# Side-chain changes in an antibody Fv against an Enterococcus Aha1-like protein

Target sequence: MKLYHQENKIFFQQELVIHTSVSKVWQLLTTTEGLAKWFPELDAEHLTEKNVLTFKADGFKAEMDVLAYDKPTYFKLMWDSGEISFRLKENIPNETNLDFLEILPDSFPNLYQDIAGWHYELRRLKGAAEGKEVIFTADCIKQKAEEMRRMMEEQRKLDK

Starting Fv: VH: QVQLVQSGAEVKKPGASVKVSCKVSGYTFTDYTIHWVRQAPGKGLEWMGGFNPAIGKSIYAQKFQGRVTMTEDTSTDTAYMELSSLRSEDTAVYYCATLLYDGGSPPYFGPWGRGTLVTVSS VL: QSALTQPPSASGSPGQSVTISCTGTSSRLYEFPSYSWYQQHPGKAPKLMIYEDSKRPSGVPDRFSGSKSGNTASLTVSGLQAEDEADYYCSSSGWFFLVVVFGTGTKVTVL

Structure prediction before any mutation:
């Protein structure tokens, strides 16, 4: 995991090894059925005709523009005012490397909560791909967000 | 002290539009984010939307998507909420409020305007 | 419909304590990372009483306290006074996006 600040943006990078085919991981990222297994607030209903992924929760709806779609290796989309990307590489059969990158502006509301959320959602993605249940509580995510905030404050002190 | 001064009460007919203003004083307008919350008579608080500084434009609750526009004029330190195609159930007090956050925690509302009553009747 | 549910009413005598609950109804517990509380007297704008689960802004008496356990936030008003008779709302923001949700509201009556 890498978390760093550059030019008024926060960069969160996470690499995971997922013990399944790249085709399976791609299906989990790009179909409503696949997304429902790990990130049920997202759907891909309008991915083809509108080039968007849709987030729905608690009376809120956002459409995130797809910025890159290179099946089965690269998927990039807007994430509110930031962006997220998934780069996949199958090292050997049924062993997929995922390189996730999230880039958020400093003014992003809920910045560390969003990054901590992705930390756990990526593990849910890995779990769904490998047939394992992964469960996190709000307290776990809140603690992770605080940890990430402290790491970033320390890094900014060292950069000065 | 931060003060949010809202425009006066309005009476509208169904199908009309209303535009409520909220002038900010006491702080630099661009340092604060204005959101809009309404309250129908005898009912609870309902978030409508507000400015999202990260994208430089307003976001809206799904219920109001397509009927509401929220704008800001930095030359006058004034935020506006315009609601179109008014219905009788849009009768409410409309509040502007300052969204506060410290970058590491979820936001919350600080100062509120006194509210603007909008009555929609035939 | 609100994703945050509060009891419609609560009451206590002067000097007693009242605790108001605020329970998330979302399918995923982590959608509400922290809570704030607002007091509203009739005909007045809401006033911030608690933010970040338990913090008090300047000017709010320490008899107002907040806590959170799991998907339930609580506001406790101790040493009840007549001016505490008001409506109280919890609120939270969505975890991934700027989404604000208010609780259903609780009328507190001082007997």
């Amino acid at each position: 995991m890498k978390l760093y600040h550059q030019e008024n943006k926060i960069f969160f990078q996470q690499e995971l090894v997922i013990h399944t085919s790249v085709s399976k991981v791609w299906q989990l990222l790009t179909t409503t059925e696949g997304l429902a297994k790990w990130f049920p607030e997202l759907d891909a209903e309008h991915l083809t005709e509108k080039n968007v992924l849709t987030f729905k929760a608690d009376g809120f709806k956002a459409e995130m523009d797809v910025l890159a779609y290179d099946k089965p290796t690269y998927f990039k989309l807007m994430w509110d005012s930031g962006e997220i990307s998934f780069r996949l590489k199958e090292n050997i059969p049924n062993e997929t490397n995922l390189d996730f990158l999230e880039i958020l502006p400093d003014s992003f509301p809920n910045l560390y909560q969003d990054i901590a959320g992705w930390h756990y959602e990526l593990r849910r993605l890995k779990g769904a791909a490998e047939g394992k249940e992964v469960i996190f509580t709000a307290d776990c995510i809140k603690q992770k967000a605080e940890e990430m905030r402290r790491m970033m404050e320390e890094q900014r002190k060292l950069d000065k | 002290q931060v003060q949010l001064v809202q425009s006066g009460a309005e009476v509208k007919k169904p199908g009309a539009s209303v535009k409520v203003s909220c002038k900010v004083s006491g702080y630099t307008f661009t340092d604060y984010t204005i959101h809009w919350v309404r309250q129908a008579p005898g009912k609870g608080l309902e978030w409508m939307g507000g400015f999202n500084p990260a994208i430089g434009k307003s976001i809206y609750a799904q219920k109001f998507q397509g009927r509401v526009t929220m704008t800001e004029d930095t030359s006058t330190d004034t935020a506006y909420m315009e609601l179109s195609s008014l219905r009788s159930e849009d009768t409410a007090v409309y509040y502007c409020a300052t969204l506060l956050y410290d970058g590491g925690s979820p936001p919350y509302f600080g100062p509120w305007g006194r509210g603007t009553l909008v009555t929609v009747s035939s | 419909q609100s994703a945050l549910t509060q009891p419609p009413s609560a009451s206590g005598s002067p000097g007693q304590s009242v605790t108001i609950s605020c329970t998330g109804t979302s399918s995923r517990l982590y959608e509400f990372p922290s809570y704030s509380w607002y007091q509203q007297h009739p005909g007045k704008a809401p006033k911030l009483m608690i933010y970040e689960d338990s913090k008090r802004p300047s000017g709010v008496p320490d008899r107002f306290s907040g806590s959170k356990s799991g998907n339930t936030a609580s506001l406790t008003v101790s040493g009840l006074q007549a001016e505490d008779e008001a409506d109280y709302y919890c609120s939270s923001s969505g975890w991934f996006f700027l989404v604000v949700v208010f609780g259903t509201g609780t009328k507190v009556t001082v007997l």

The target is the Activator of Hsp90 ATPase homologue 1/2-like C-terminal domain-containing protein from Enterococcus, possibly one domain of it. Nothing here is measured: all structures and binding effects are computational predictions. H: and L: mark the binder's heavy and light chains, target residues have no prefix, and numbering is sequential along each chain.

The site includes a hydrophobic pocket lined by Phe39, Phe55, Phe60, Met64, Trp79 and Trp118, where CDR-L3 places L:Phe96 and L:Phe97. CDR-H2 lies near Asp80 and Ser81, CDR-H3 runs along Ser107 to Gln113, and CDR-L1 faces Glu41, Glu121 and Ile141.

## H:S105T

This CDR-H3 change seems not to matter for predicted binding. Serine and threonine both only graze Asn110 and Gln113, so the added methyl apparently has little to rest against. The starting design stays.

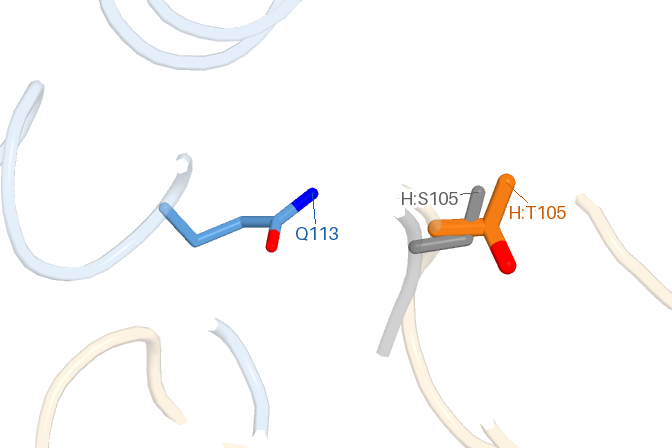
H:S105T near target Gln113, with the old side chain gray, the new one orange and target residues blue. Only one of the repeated predictions is pictured each time, with dashes for its possible hydrogen bonds; the text counts only contacts that most of the models share.

## L:F96W

This variant's affinity is estimated to be close to that of the starting design. Like phenylalanine, the CDR-L3 tryptophan meets Phe39, Phe55, Trp79, Asp114, Gly117 and Trp118, though it loses Glu121. The pocket appears to accept a larger ring without rewarding it, and L:Phe96 stays.

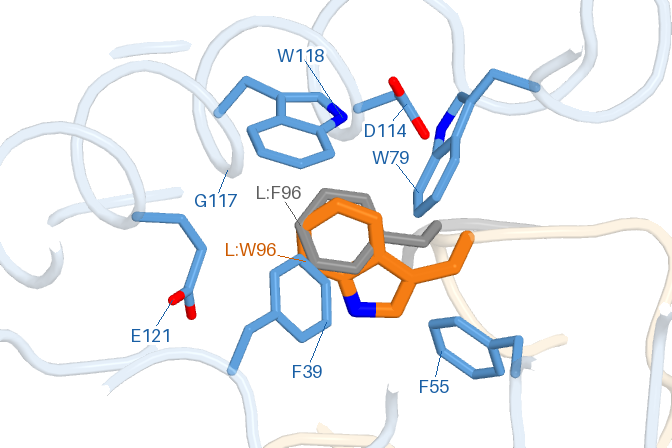
L:F96W with target Phe39, Phe55, Trp79, Asp114, Gly117, Trp118 and Glu121.

## H:I55T

This CDR-H2 change is predicted to enhance affinity greatly. Threonine rests against Ser81, as isoleucine does. Nearby, H:Asn52 gains a hydrogen bond to the Ser107 backbone and H:Lys57 reaches Ser81; farther off, L:Tyr30 meets Asp58 and L:Ser93 loses its bond to Asn110. A smaller, polar side chain may let the loop settle against this polar surface, although its own contact does not explain so large a gain. This becomes the best design so far.

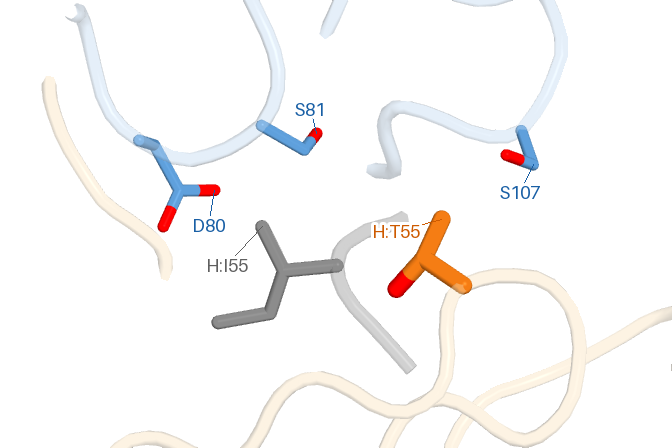
H:I55T with target Asp80, Ser81 and Ser107.

## H:K57R

Arginine here seems to make little difference to predicted binding. It keeps the CDR-H2 lysine's contact with Ser81 and adds a salt bridge and a hydrogen bond to Asp80, the latter through the target's backbone. The cost of stripping water from these charges may cancel the benefit. H:Lys57 stays.

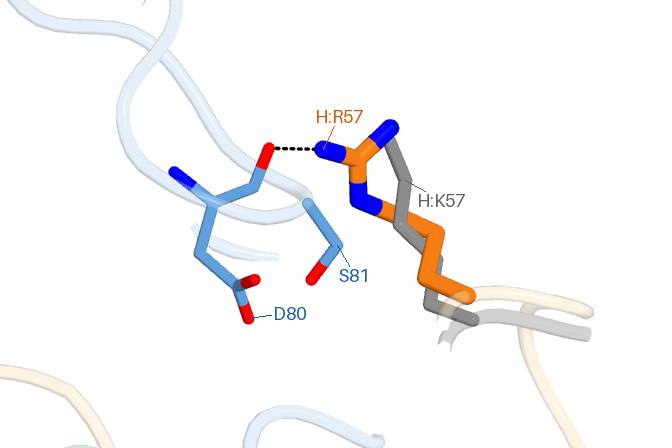
H:K57R with target Asp80 and Ser81.

## L:D53S

Estimated affinity is close to that of the best design so far. The CDR-L2 aspartate forms a salt bridge with Lys142, whereas serine makes no lasting contact. That bridge therefore seems to contribute little, and the change is not kept.

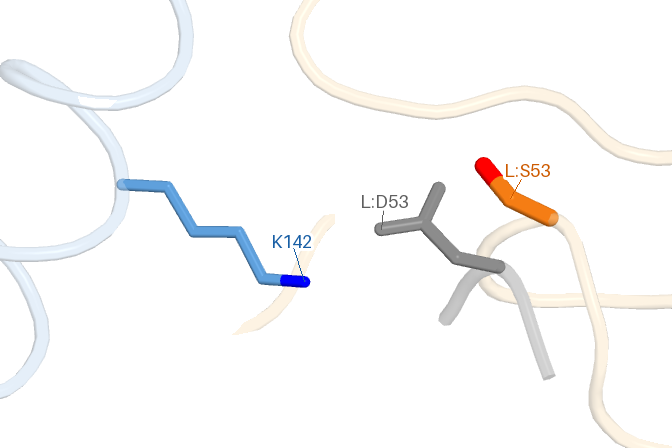
L:D53S with target Lys142.

## H:Y101K

This CDR-H3 change is predicted to reduce affinity. Tyrosine lies against Pro109, while lysine only brushes Ser107 and Phe108, and H:Lys57 loses Ser81. Aromatic rings stack well on proline, and a flexible, charged chain is probably a poor substitute. H:Tyr101 stays.

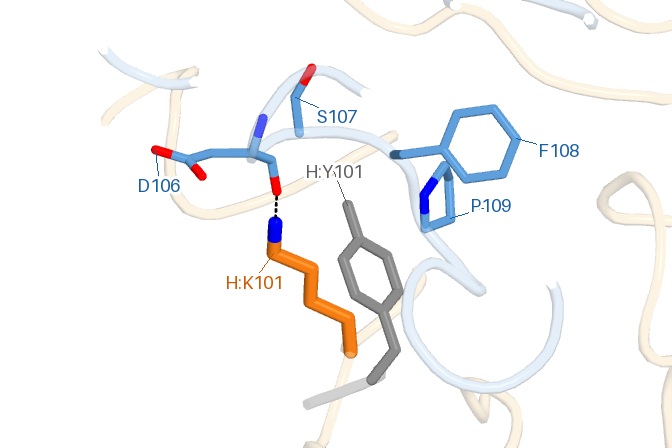
H:Y101K with target Asp106, Ser107, Phe108 and Pro109.

## L:V99G

Glycine at this CDR-L3 position seems to hurt predicted binding badly. Valine sits against Phe60, which glycine scarcely reaches. The binder repositions, losing the H:Asn52 bond to Ser107 and the H:Lys57 contact with Ser81, and new contacts elsewhere do not compensate. Valine likely both covers Phe60 and steadies the loop, so it stays.

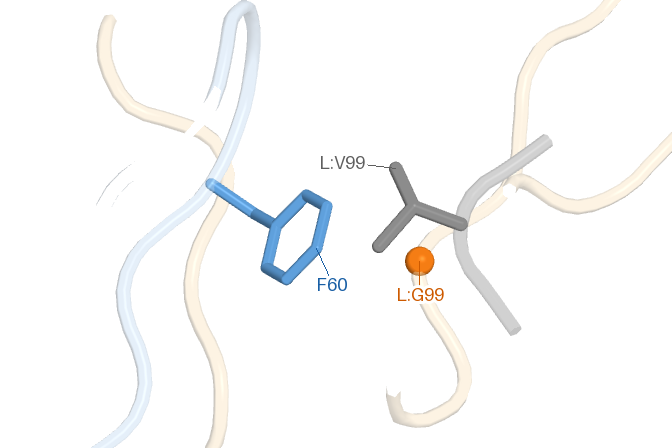
L:V99G with target Phe60.

## L:F97N

This variant's affinity is estimated to be lower than that of the best design so far. The CDR-L3 phenylalanine nests among Phe55, Phe60, Ala62, Met64, Trp79 and Asp80; asparagine only skims Asp80 and Phe108. The binder again moves and loses the same CDR-H2 contacts. A small polar amide presumably cannot fill this hydrophobic space, and L:Phe97 stays.

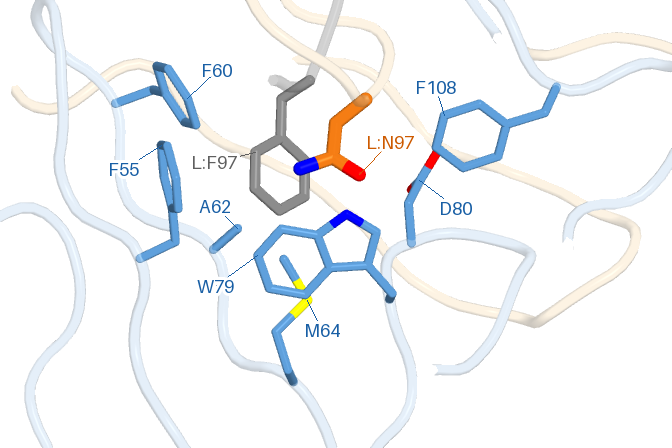
L:F97N with target Phe55, Phe60, Ala62, Met64, Trp79, Asp80 and Phe108.

## L:D53E

This change is predicted to be affinity-neutral. Glutamate preserves the aspartate's salt bridge with Lys142. Together with the serine result, this suggests that neither charge nor reach matters much here. L:Asp53 stays.

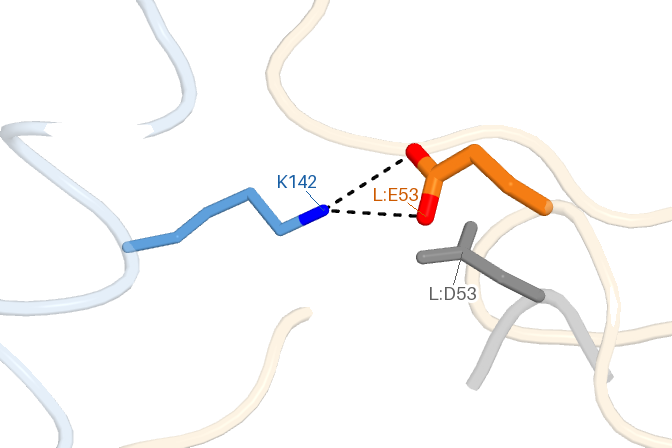
L:D53E with target Lys142.

## H:G104V

Valine at this CDR-H3 position seems to help predicted binding. Glycine offers only a backbone hydrogen bond to Gln113, whereas valine lies against Tyr112, Ala145, Glu146 and Arg149. H:Gly103 now bonds to the Gln113 backbone and H:Asp102 pairs with Arg149, while the L:Asp53 bridge and a backbone bond from L:Trp95 to Asp114 disappear. The gain plausibly comes from covering an unused helical surface. The change joins H:I55T in the best design so far.

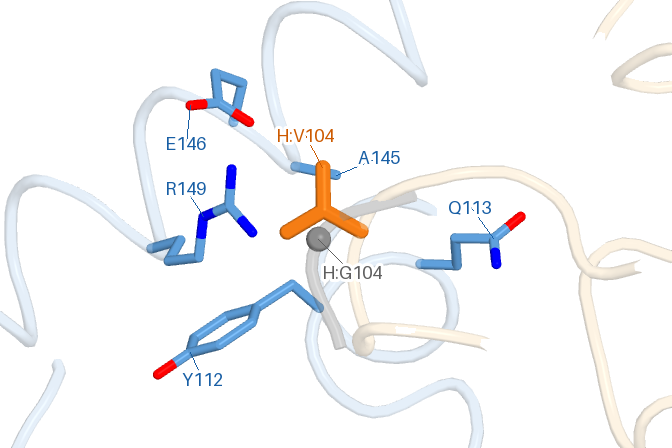
H:G104V with target Tyr112, Gln113, Ala145, Glu146 and Arg149.

## L:Y30F

Estimated affinity is higher than that of the best design so far. The CDR-L1 tyrosine, bonded to Glu121 at the start, by now has no stable contact. Phenylalanine settles against Gly117, Glu121 and Ile141, perhaps because the ring fits more closely without a hydroxyl to accommodate. Heavy-chain contacts also rearrange, with H:Thr55 reaching Ser107 and H:Asp102 trading its Arg149 salt bridge for a backbone hydrogen bond. The change is carried forward.

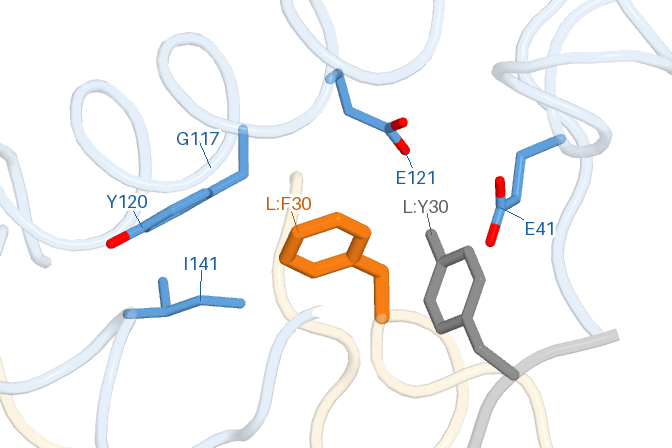
L:Y30F, with the old binder overlaid on the new pose, beside target Glu41, Gly117, Tyr120, Glu121 and Ile141.

## H:T33S

This CDR-H1 change is predicted to reduce affinity sharply. Threonine touches Pro109, and serine holds no contact. H:Asn52 switches from Ser107 to Asp80, H:Thr55 leaves Ser107 and H:Trp47 leaves Phe60, although H:Pro53 and H:Ala54 find Pro109 and Phe108. The missing methyl may help position the heavy chain against this target loop. H:Thr33 stays.

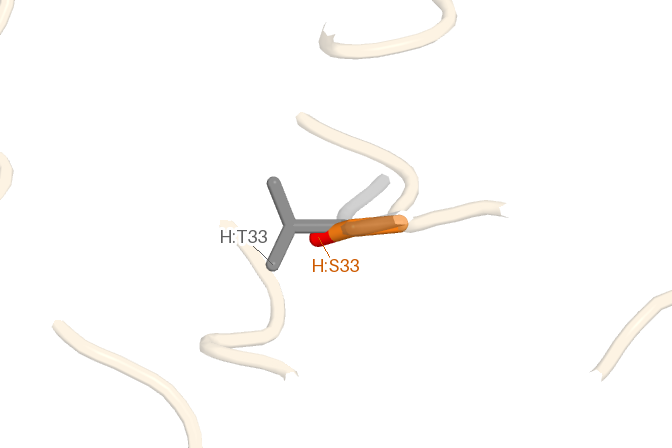
H:T33S, with the old binder overlaid on the new pose and no target residue close enough to draw.

## H:I59Y

This CDR-H2 change seems to leave predicted binding about the same. Tyrosine keeps the isoleucine's contact with Phe60 and adds a hydrogen bond to Asp80, but H:Thr33 loses Pro109. These effects may offset each other, and H:Ile59 stays.

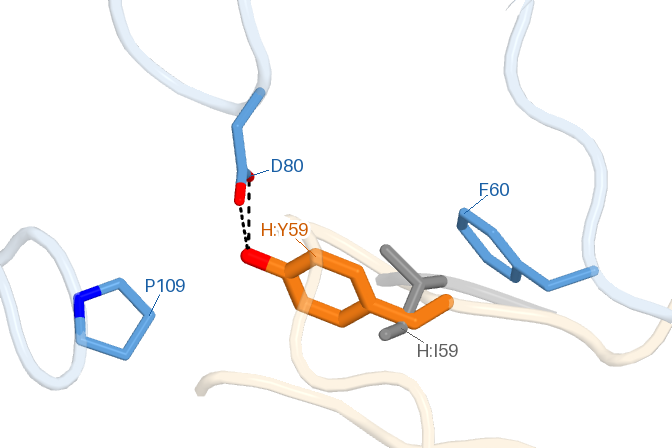
H:I59Y with target Phe60, Asp80 and Pro109.

## L:V101P

Estimated affinity is close to that of the best design so far. Proline sits closer to Asp58 than the CDR-L3 valine does, but a nonpolar ring probably gains little beside an acidic residue. L:Val101 stays.

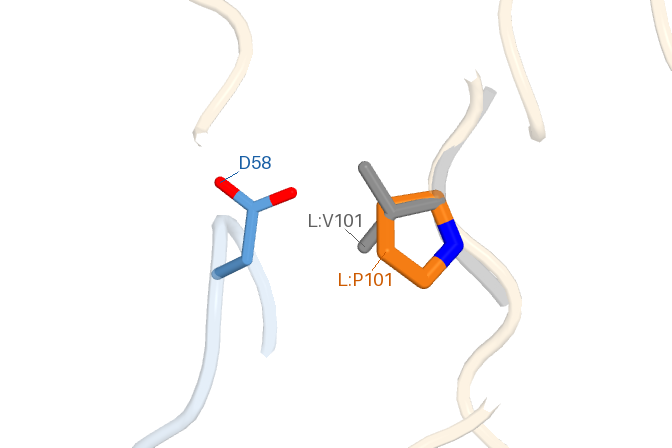
L:V101P with target Asp58.

## The resulting design

The best design overall carries H:I55T, H:G104V and L:Y30F. Its predicted binding is far better than that of the start, and its interface is modelled with confidence.

Final Fv: VH: QVQLVQSGAEVKKPGASVKVSCKVSGYTFTDYTIHWVRQAPGKGLEWMGGFNPATGKSIYAQKFQGRVTMTEDTSTDTAYMELSSLRSEDTAVYYCATLLYDGVSPPYFGPWGRGTLVTVSS VL: QSALTQPPSASGSPGQSVTISCTGTSSRLFEFPSYSWYQQHPGKAPKLMIYEDSKRPSGVPDRFSGSKSGNTASLTVSGLQAEDEADYYCSSSGWFFLVVVFGTGTKVTVL

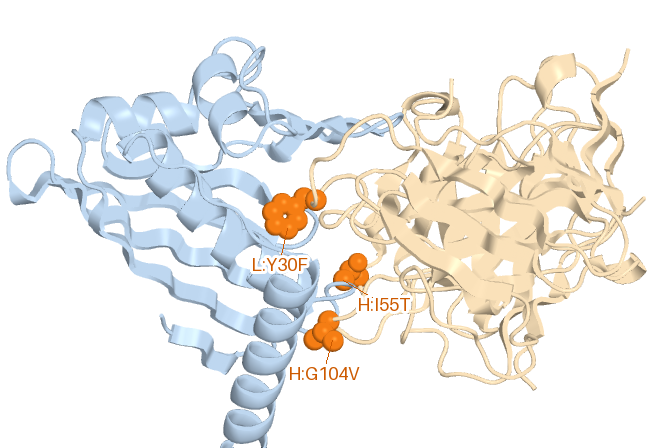
The final complex, with the target pale blue, the binder pale orange and side chains that differ from the start as orange spheres.

## What this target wants

The predictions favor a hydrophobic CDR-L3: an aromatic ring at L:96 and phenylalanine at L:97 in the pocket, with L:Val99 against Phe60. Around Pro109 they favor H:Thr33 and H:Tyr101, and near Ser81 and Ser107 they prefer threonine to isoleucine at H:55. The helical face rewards nonpolar cover, from H:Val104 near Tyr112 and Ala145 and from L:Phe30 near Gly117 and Ile141.

They argue against trimming H:Thr33 or L:Val99, putting a small polar residue at L:97, or replacing the H:101 ring with lysine. Extra polar bonds to Asp80 bring no clear predicted gain, and the L:53 salt bridge to Lys142 appears dispensable.